Target, acyl-CoA thioesterase from Polyangium: MHEVALSSDRFDKPTGRSSTTFAPPPPPAAARFSVCQEIAVLWGDIDALGHVNNTRYFGWLEETRLVYLRMIGVDLSTGASQTPVLASTSVDFLRPVFWPDSVRVEGKTTRLGRTSLTMDYRVTSVGQQAVVATGSAVVVLLAPNTGRPVPIPDLIRDAIRRLDPDARDTL

Starting minibinder: MRDYTEYLNDPRLMEFFHRFVRRHGDEVQVEALRIVKEENGGKLIPPKEYRKQALEAFVKLMKKLDPEFAKEFEKELKK

A model of the two together, with the target as the first chain:
Amino acid sequence: MHEVALSSDRFDKPTGRSSTTFAPPPPPAAARFSVCQEIAVLWGDIDALGHVNNTRYFGWLEETRLVYLRMIGVDLSTGASQTPVLASTSVDFLRPVFWPDSVRVEGKTTRLGRTSLTMDYRVTSVGQQAVVATGSAVVVLLAPNTGRPVPIPDLIRDAIRRLDPDARDTL
Amino acid sequence: MRDYTEYLNDPRLMEFFHRFVRRHGDEVQVEALRIVKEENGGKLIPPKEYRKQALEAFVKLMKKLDPEFAKEFEKELKK
């Protein structure tokens, strides 16, 4: 599905979710994202219906999340004293993505807690010049020897505050 | 340069793309899209033109990396 409808259709009215019409709304306030990855849509990402399989979006989010975690100083090596774990993640699919294409995956921290952080994502198709998905992820730091959540170290908290000063700090 | 977008729903083209990626890996697809971005100076271009240029770049890389495969590809498309 690559047609852009300019009618005033609405997707749905689910409780707790916003929806947009196919008619272009006024631009939202500029969103700032601190990490961005441009990722090629691969031939293998296309399902039998002719567009990107929905499960592939989570891989795109993961690639971007790993870059972000390195930027804030999380040690991803096998000997690290703490391990980031994905506690939850979600994607809202707004438009199908087709091959050939690239996507820009942008991310930021929106909430910084004691042992966890929440990232929000925006996925934009280069070929369509449109947002095709939004996403969210909750990351928890665990002690590898106990599997228990541990506080985010101060150096990492400081890096998050510098990169994403608008994040809601709940500590 | 041939406009390969007319073959996007052609099973022959799909099969050749699949075989090429299996043989040479995903990086050819990445490189094709990088070439489109460079050749347009990083500027946005209309969606139909983007798809056209991406397919052209992919076929050019096929010819460069595996000329024998590319000959088979071109021969089959002429049928």

All structures and binding effects here are model predictions, and experiments might show something different.

## Design 1

The starting binder received the loop edits E6P and L44Q, plus R22Q in helix 1. Predicted affinity was higher, and this became the parent sequence. Positions 6 and 22 had no steady contact with the target before or after, and Q44 lay against target Q129 as the leucine had. Elsewhere, binder H18 gained packing and a hydrogen bond with target W43. That indirect change may have helped, but no single edit could be credited.

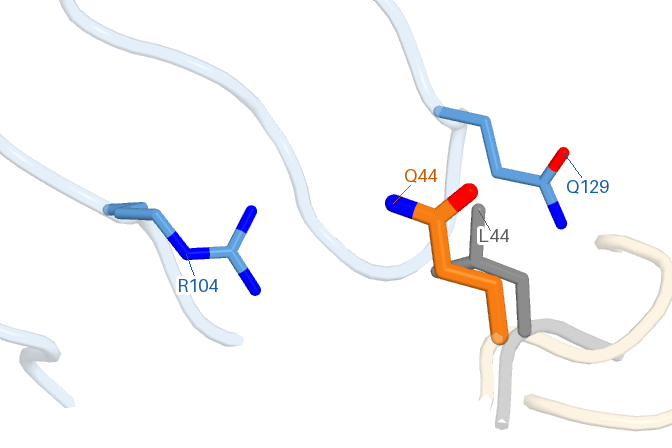
L44Q beside target R104 and Q129, with the old side chain in gray, the new one in orange and target residues in blue. Each close-up shows one of several predicted models, with close polar atoms joined by dashes; the description keeps to bonds found in a majority of the models.

## Design 2

F58M, in helix 3, had a negative predicted effect and was not kept. Methionine still reached target W99, as phenylalanine had, but binder L55 lost its contact with that tryptophan. The rigid aromatic ring probably organized the hydrophobic packing around W99 better than a flexible chain could.

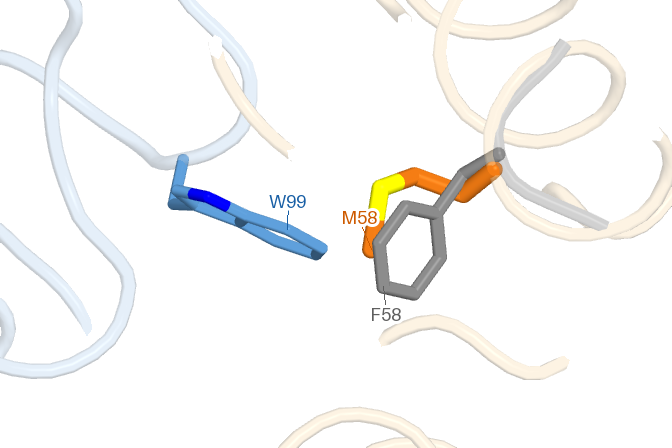
F58M beside target W99, with the old binder overlaid on the new pose.

## Design 3

With Q44G and I45W in a loop and Y50M in helix 3, the design was expected to be a much weaker binder. In the parent sequence, Q44 rested against target Q129, and the I45 backbone hydrogen-bonded to it. Binder Y50 covered target D101, V126 and G127 and hydrogen-bonded to the S102 backbone. The variant could not be placed reliably, leaving its contacts unknown. Loss of the tyrosine, a looser loop or the bulk of tryptophan could each have contributed.

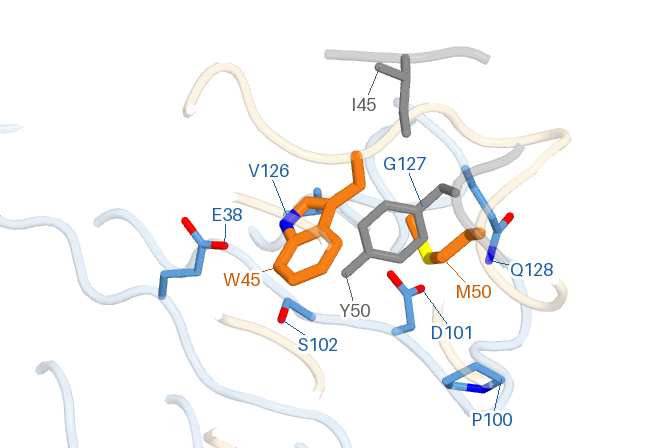
Y50M and I45W overlaid on the parent pose, near target E38, D101, S102, V126 and G127.

## Design 4

The helix 3 edits P47S, Y50K and L55F lowered predicted affinity sharply. Binder P47 had sat against target G127 and Q128, next to the patch covered by Y50, while L55 had met target W99 and P100. No dependable bound structure emerged. Replacing the proline and tyrosine rings with polar chains plausibly removed useful packing surface, though the larger F55 could also have interfered.

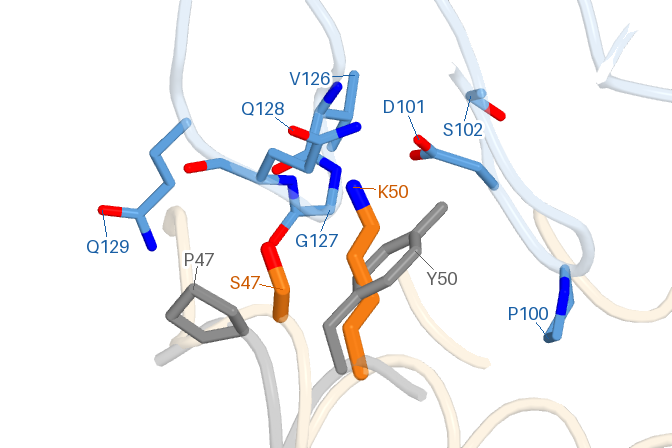
Y50K and P47S overlaid on the parent pose, near target D101, S102, V126, G127 and Q128.

## Design 5

F17Y in helix 1, I45V in the loop and R51Y in helix 3 together had a strongly negative predicted effect. Y17 retained the contact with target W99, and V45 retained the backbone hydrogen bond to target Q129. Where R51 had only grazed target W99 and P100, Y51 settled against P100 and G127. These largely preserved contacts did not explain the drop.

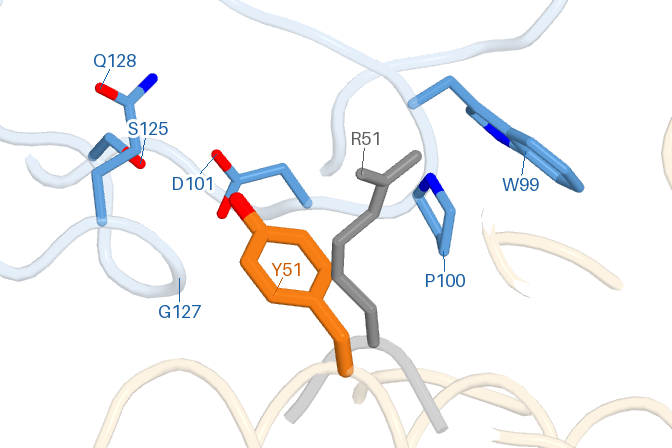
R51Y among target W99, P100, D101 and G127.

## Design 6

Predicted affinity was lower with F17E in helix 1 and P47R and L55I in helix 3. The binder adopted a different pose. Position 17 left target W99 for L42 and W43, hydrogen-bonding to the backbone of W43 and G44. Position 47 moved from target G127 and Q128 to F98, and position 55 from target W99 and P100 to W43. The new contacts apparently did not make up for the original arrangement.

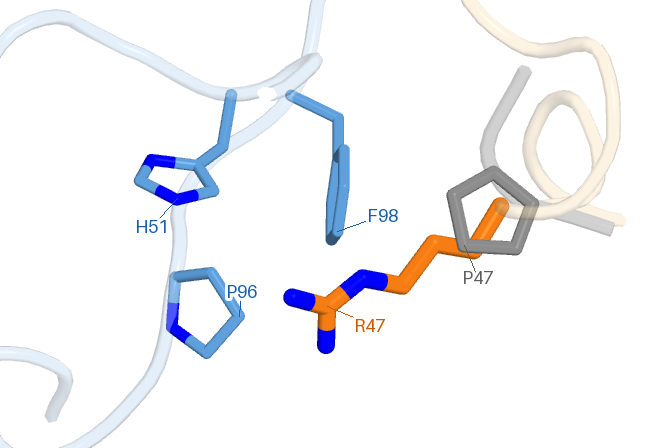
P47R near target H51, P96 and F98, with the old binder overlaid on the new pose.

## Design 7

Combining K37S in helix 2 with L55I and F58Y in helix 3 gave a much lower predicted affinity. K37 had formed a salt bridge with target E38, and binder L55 and F58 had both leaned on target W99. The variant's placement was uncertain. Short, neutral serine cannot form that salt bridge, and altered branching or an added hydroxyl might have disturbed the W99 packing, but these effects could not be separated.

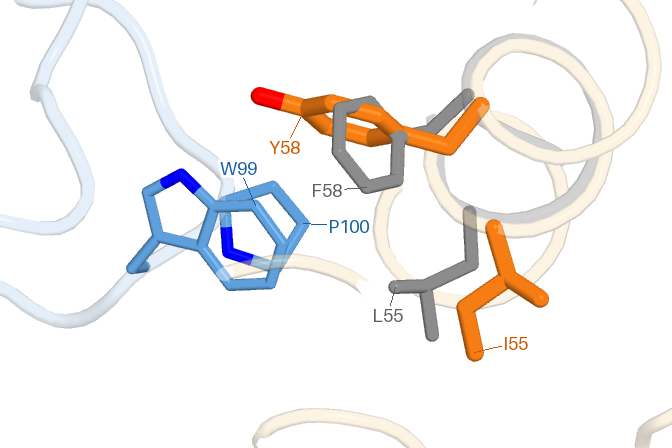
F58Y and L55I overlaid on the parent pose, beside target W99 and P100.

## Design 8

D26L alone, in helix 2, was expected to make a far weaker binder. The aspartate had lain against target L42, whereas the leucine variant had no trustworthy pose. Pairing two leucines looks attractive, but a hydrophobic neighbor does not always call for a hydrophobic partner. Aspartate's compact shape or its charge may have mattered here.

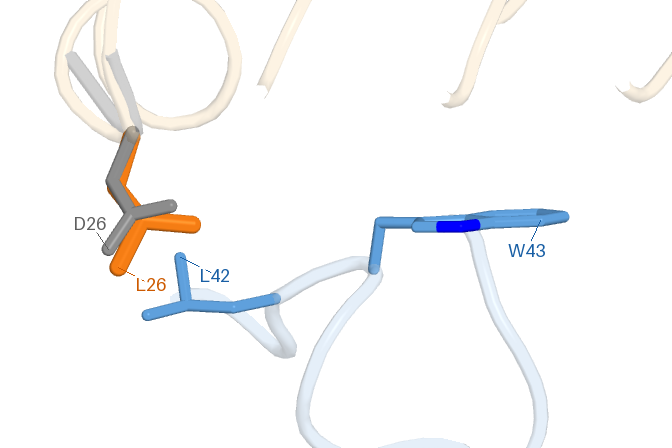
D26L overlaid on the parent pose, beside target L42 and W43.

## Design 9

The predicted effect of D26I and L33Y in helix 2, with Y50I in helix 3, was strongly negative. Previously, D26 had touched target L42, L33 had fitted against target A40 and D101, and Y50 had spanned target D101, V126 and G127. No reliable complex was obtained. Isoleucine may have repeated the problem of D26L, although the changes around target D101 were also plausible causes.

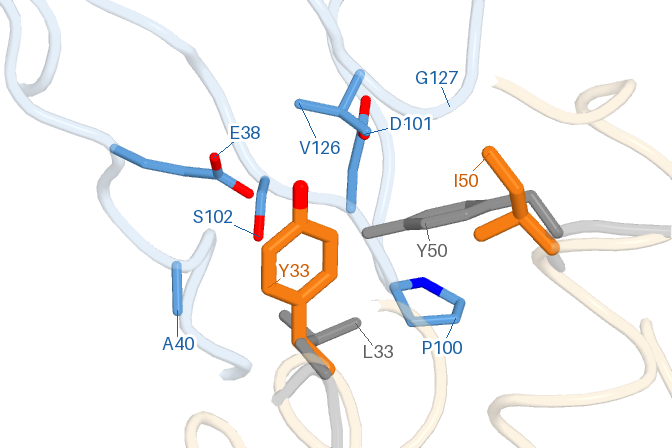
Y50I and L33Y overlaid on the parent pose, near target A40, D101, S102, V126 and G127.

## Design 10

M14I, Q29N and Y50A, one edit in each of helices 1 to 3, left predicted affinity far lower. M14 had contacted target W43. Q29 had nestled against target L42 and W43, hydrogen-bonding to the W43 backbone and to W99. The new binding mode was unresolved. Asparagine, one carbon shorter, may have been unable to span those partners, while alanine removed the ring and hydroxyl of binder Y50.

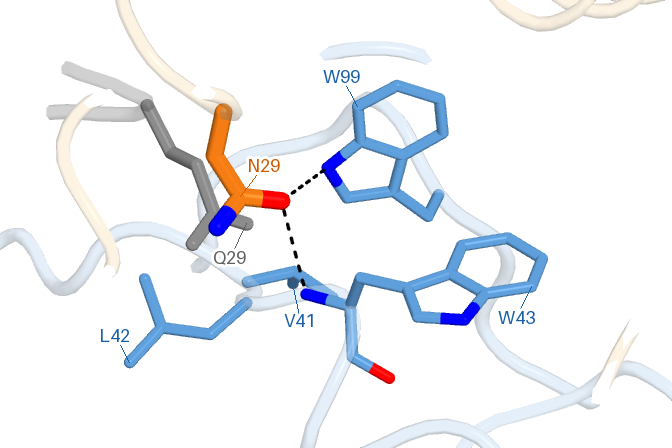
Q29N among target V41, L42, W43 and W99.

## Design 11

With M14R in helix 1, the design was expected to be a much stronger binder. Arginine lay against target W43 as methionine had, and binder F17 and V21 now joined it there. Arginine's long chain and flat, charged tip suit a tryptophan ring, so a cation–π interaction and fuller enclosure of W43 were possible explanations. M14R was carried into the parent sequence alongside E6P, R22Q and L44Q.

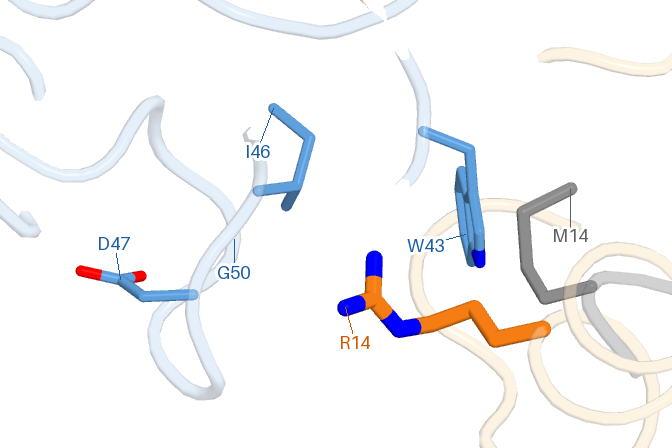
M14R near target W43, I46, D47 and G50.

## Design 12

R14E in helix 1, with D26E and Q29M in helix 2, had a large negative predicted effect. E14 still touched target W43. E26 kept target L42, added W43 and hydrogen-bonded to the W43 and G44 backbone. M29 contacted target L42, W43 and W99 but lacked glutamine's hydrogen bonds. Contacts that the parent sequence now made with target W99 also disappeared: packing from L8 and a hydrogen bond from R51 to its backbone. These losses and the charge reversal at position 14 may have outweighed the new bonds.

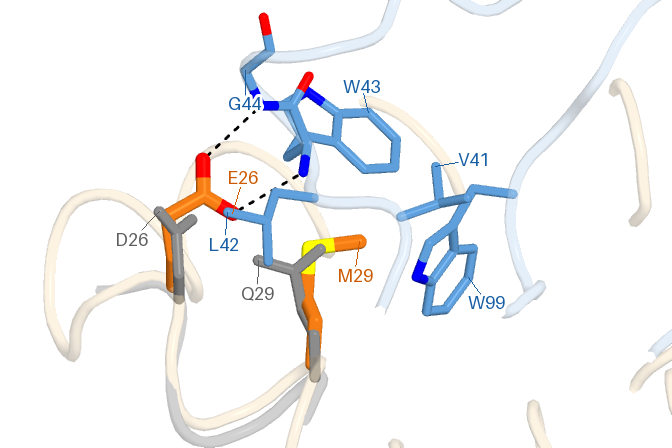
Q29M and D26E near target L42, W43, G44 and W99, with the old binder overlaid on the new pose.

## Design 13

Predicted affinity was much lower after Q29M and L33H in helix 2 and F58W in helix 3. Q29 had linked target W43 and W99, L33 had met target A40 and D101, and F58 had adjoined target W99. The variant found no convincing position on the target. Losing the glutamine amide was again a possible cause, as were the polarity of histidine and the size of tryptophan.

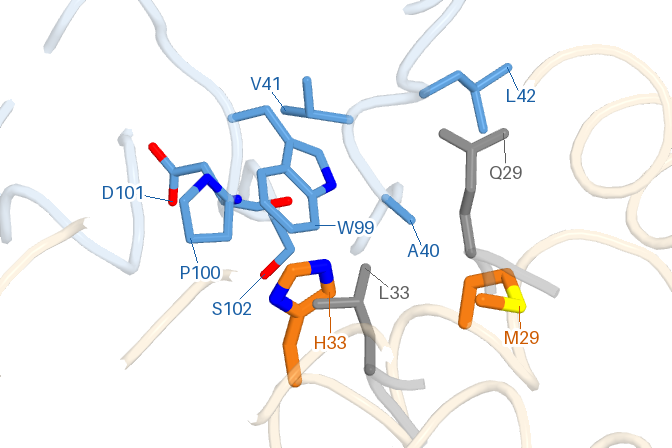
L33H and Q29M near target A40, L42, W99 and D101.

## Design 14

The conservative helix 2 edit D26E was expected to give a weaker binder. Glutamate touched target L42 just as aspartate had, so the contacts offered no explanation. Since the charge was unchanged, the extra length probably fitted less well. Together with D26L, this suggested a preference for a short acidic side chain.

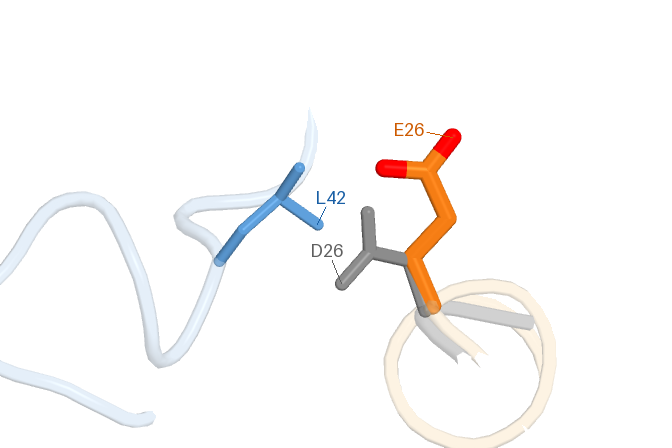
D26E beside target L42.

## Design 15

For V30A in helix 2 with R51V and L55Q in helix 3, the predicted effect was strongly negative. A30 lost valine's slight contact with target A40 and L42. V51 met target F98 in place of the hydrogen bond to the W99 backbone, and Q55 only brushed target W99, where leucine had covered W99 and P100.

The pose shifted. Binder L8, R14 and V21 gained contacts with target W43, D47 and W99, respectively, but binder D26 and Q29 left target L42, and Q29 lost its bond to the W43 backbone. A loosened helix 3 may thus have unseated helix 2.

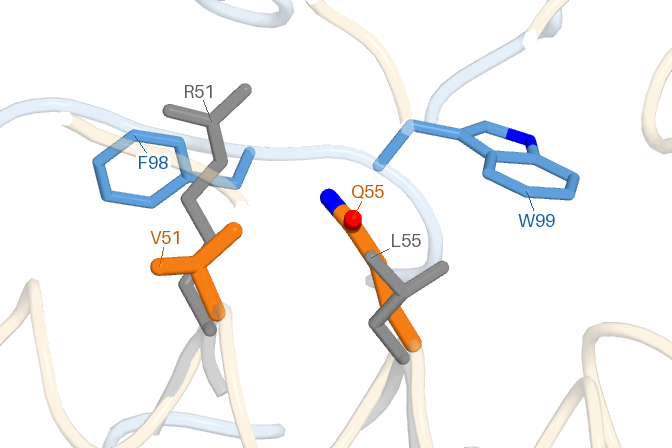
R51V and L55Q near target F98 and W99, with the old binder overlaid on the new pose.

## Design 16

R14H and F17L in helix 1, with L55K in helix 3, brought predicted affinity far below that of the parent sequence. H14 and L17 stayed on target W43, with L17 also touching W99, while K55 kept target P100 but lost W99. Binder Y4 gained target F98, and binder L8 moved from target W99 to W43 and G50. Binder P47 lost target Q128, and R51 lost its bond to the W99 backbone. Poorer coverage of W99 could have contributed, as could replacing the arginine.

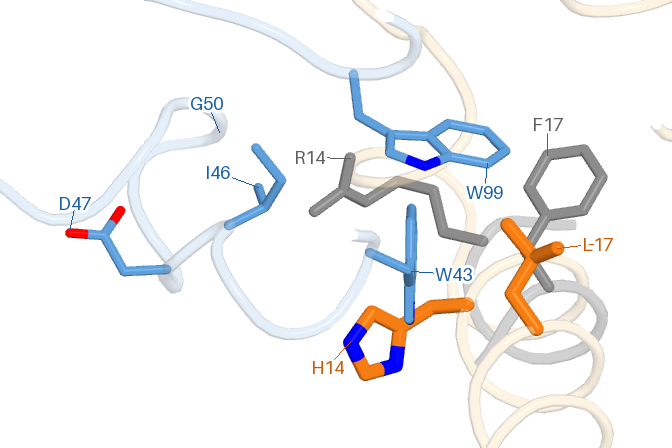
F17L and R14H near target W43, I46, D47, G50 and W99.

## Design 17

V28P in helix 2, with E56A and K60E in helix 3, had a positive predicted effect, and all three edits were kept. None of these positions contacted the target steadily before or after, so direct contacts did not explain the gain. Proline may have restricted the local backbone, or the redistributed charge may have helped, but neither was tested alone.

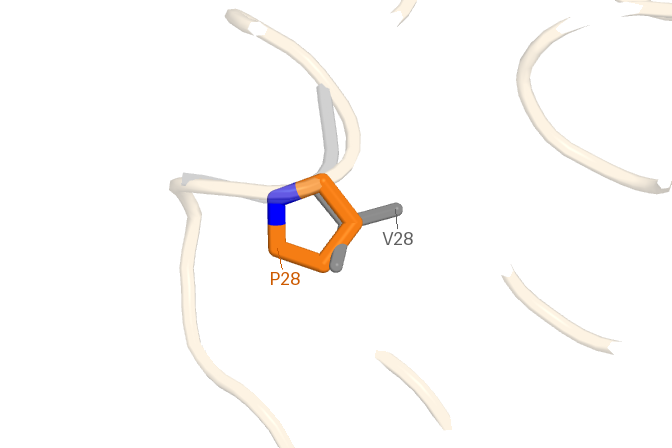
V28P, with no target residue close enough to be drawn.

## Final sequence

Design 17 was the best overall, carrying E6P, M14R, R22Q, V28P, L44Q, E56A and K60E. It was expected to be a much stronger binder than the starting design, and its interface was modelled with confidence.

Final binder: MRDYTPYLNDPRLREFFHRFVQRHGDEPQVEALRIVKEENGGKQIPPKEYRKQALAAFVELMKKLDPEFAKEFEKELKK

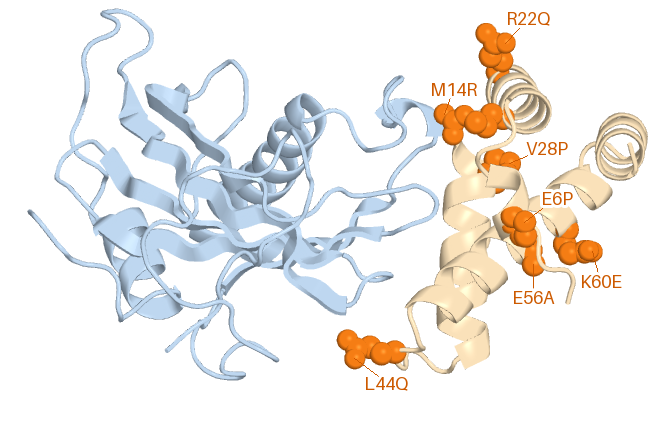
The whole final complex, with the target in pale blue, the binder in pale orange and side chains that differ from the start as orange spheres.

## What the target wants

The predictions favored a binder that surrounds target W43 and W99. At W43, they favored arginine at binder position 14, the only edit shown to help on its own, supported by hydrophobic F17 and V21. Around target W99 and P100, they favored nonpolar binder L8, F17, A54, L55 and F58, with R51 bonding to the W99 backbone. Binder Q29 linked both tryptophans through hydrogen bonds, and the short aspartate at position 26 suited target L42 best of the residues tried.

The favored interface also kept binder L33 against target A40 and D101, and positively charged K37 opposite target E38. Binder Q44, the I45 backbone, P47 and aromatic Y50 followed the target stretch from V126 to Q129. Support for these residues, and for Q29 and L55, came only from modelled contacts and combined edits.

Single edits argued against leucine or glutamate at position 26 and methionine at position 58. Every combination that replaced Q29, Y50 or L55 also lowered predicted affinity, even when new contacts appeared. Overall, the predictions favored preserving this core and its pose while adding packing around target W43.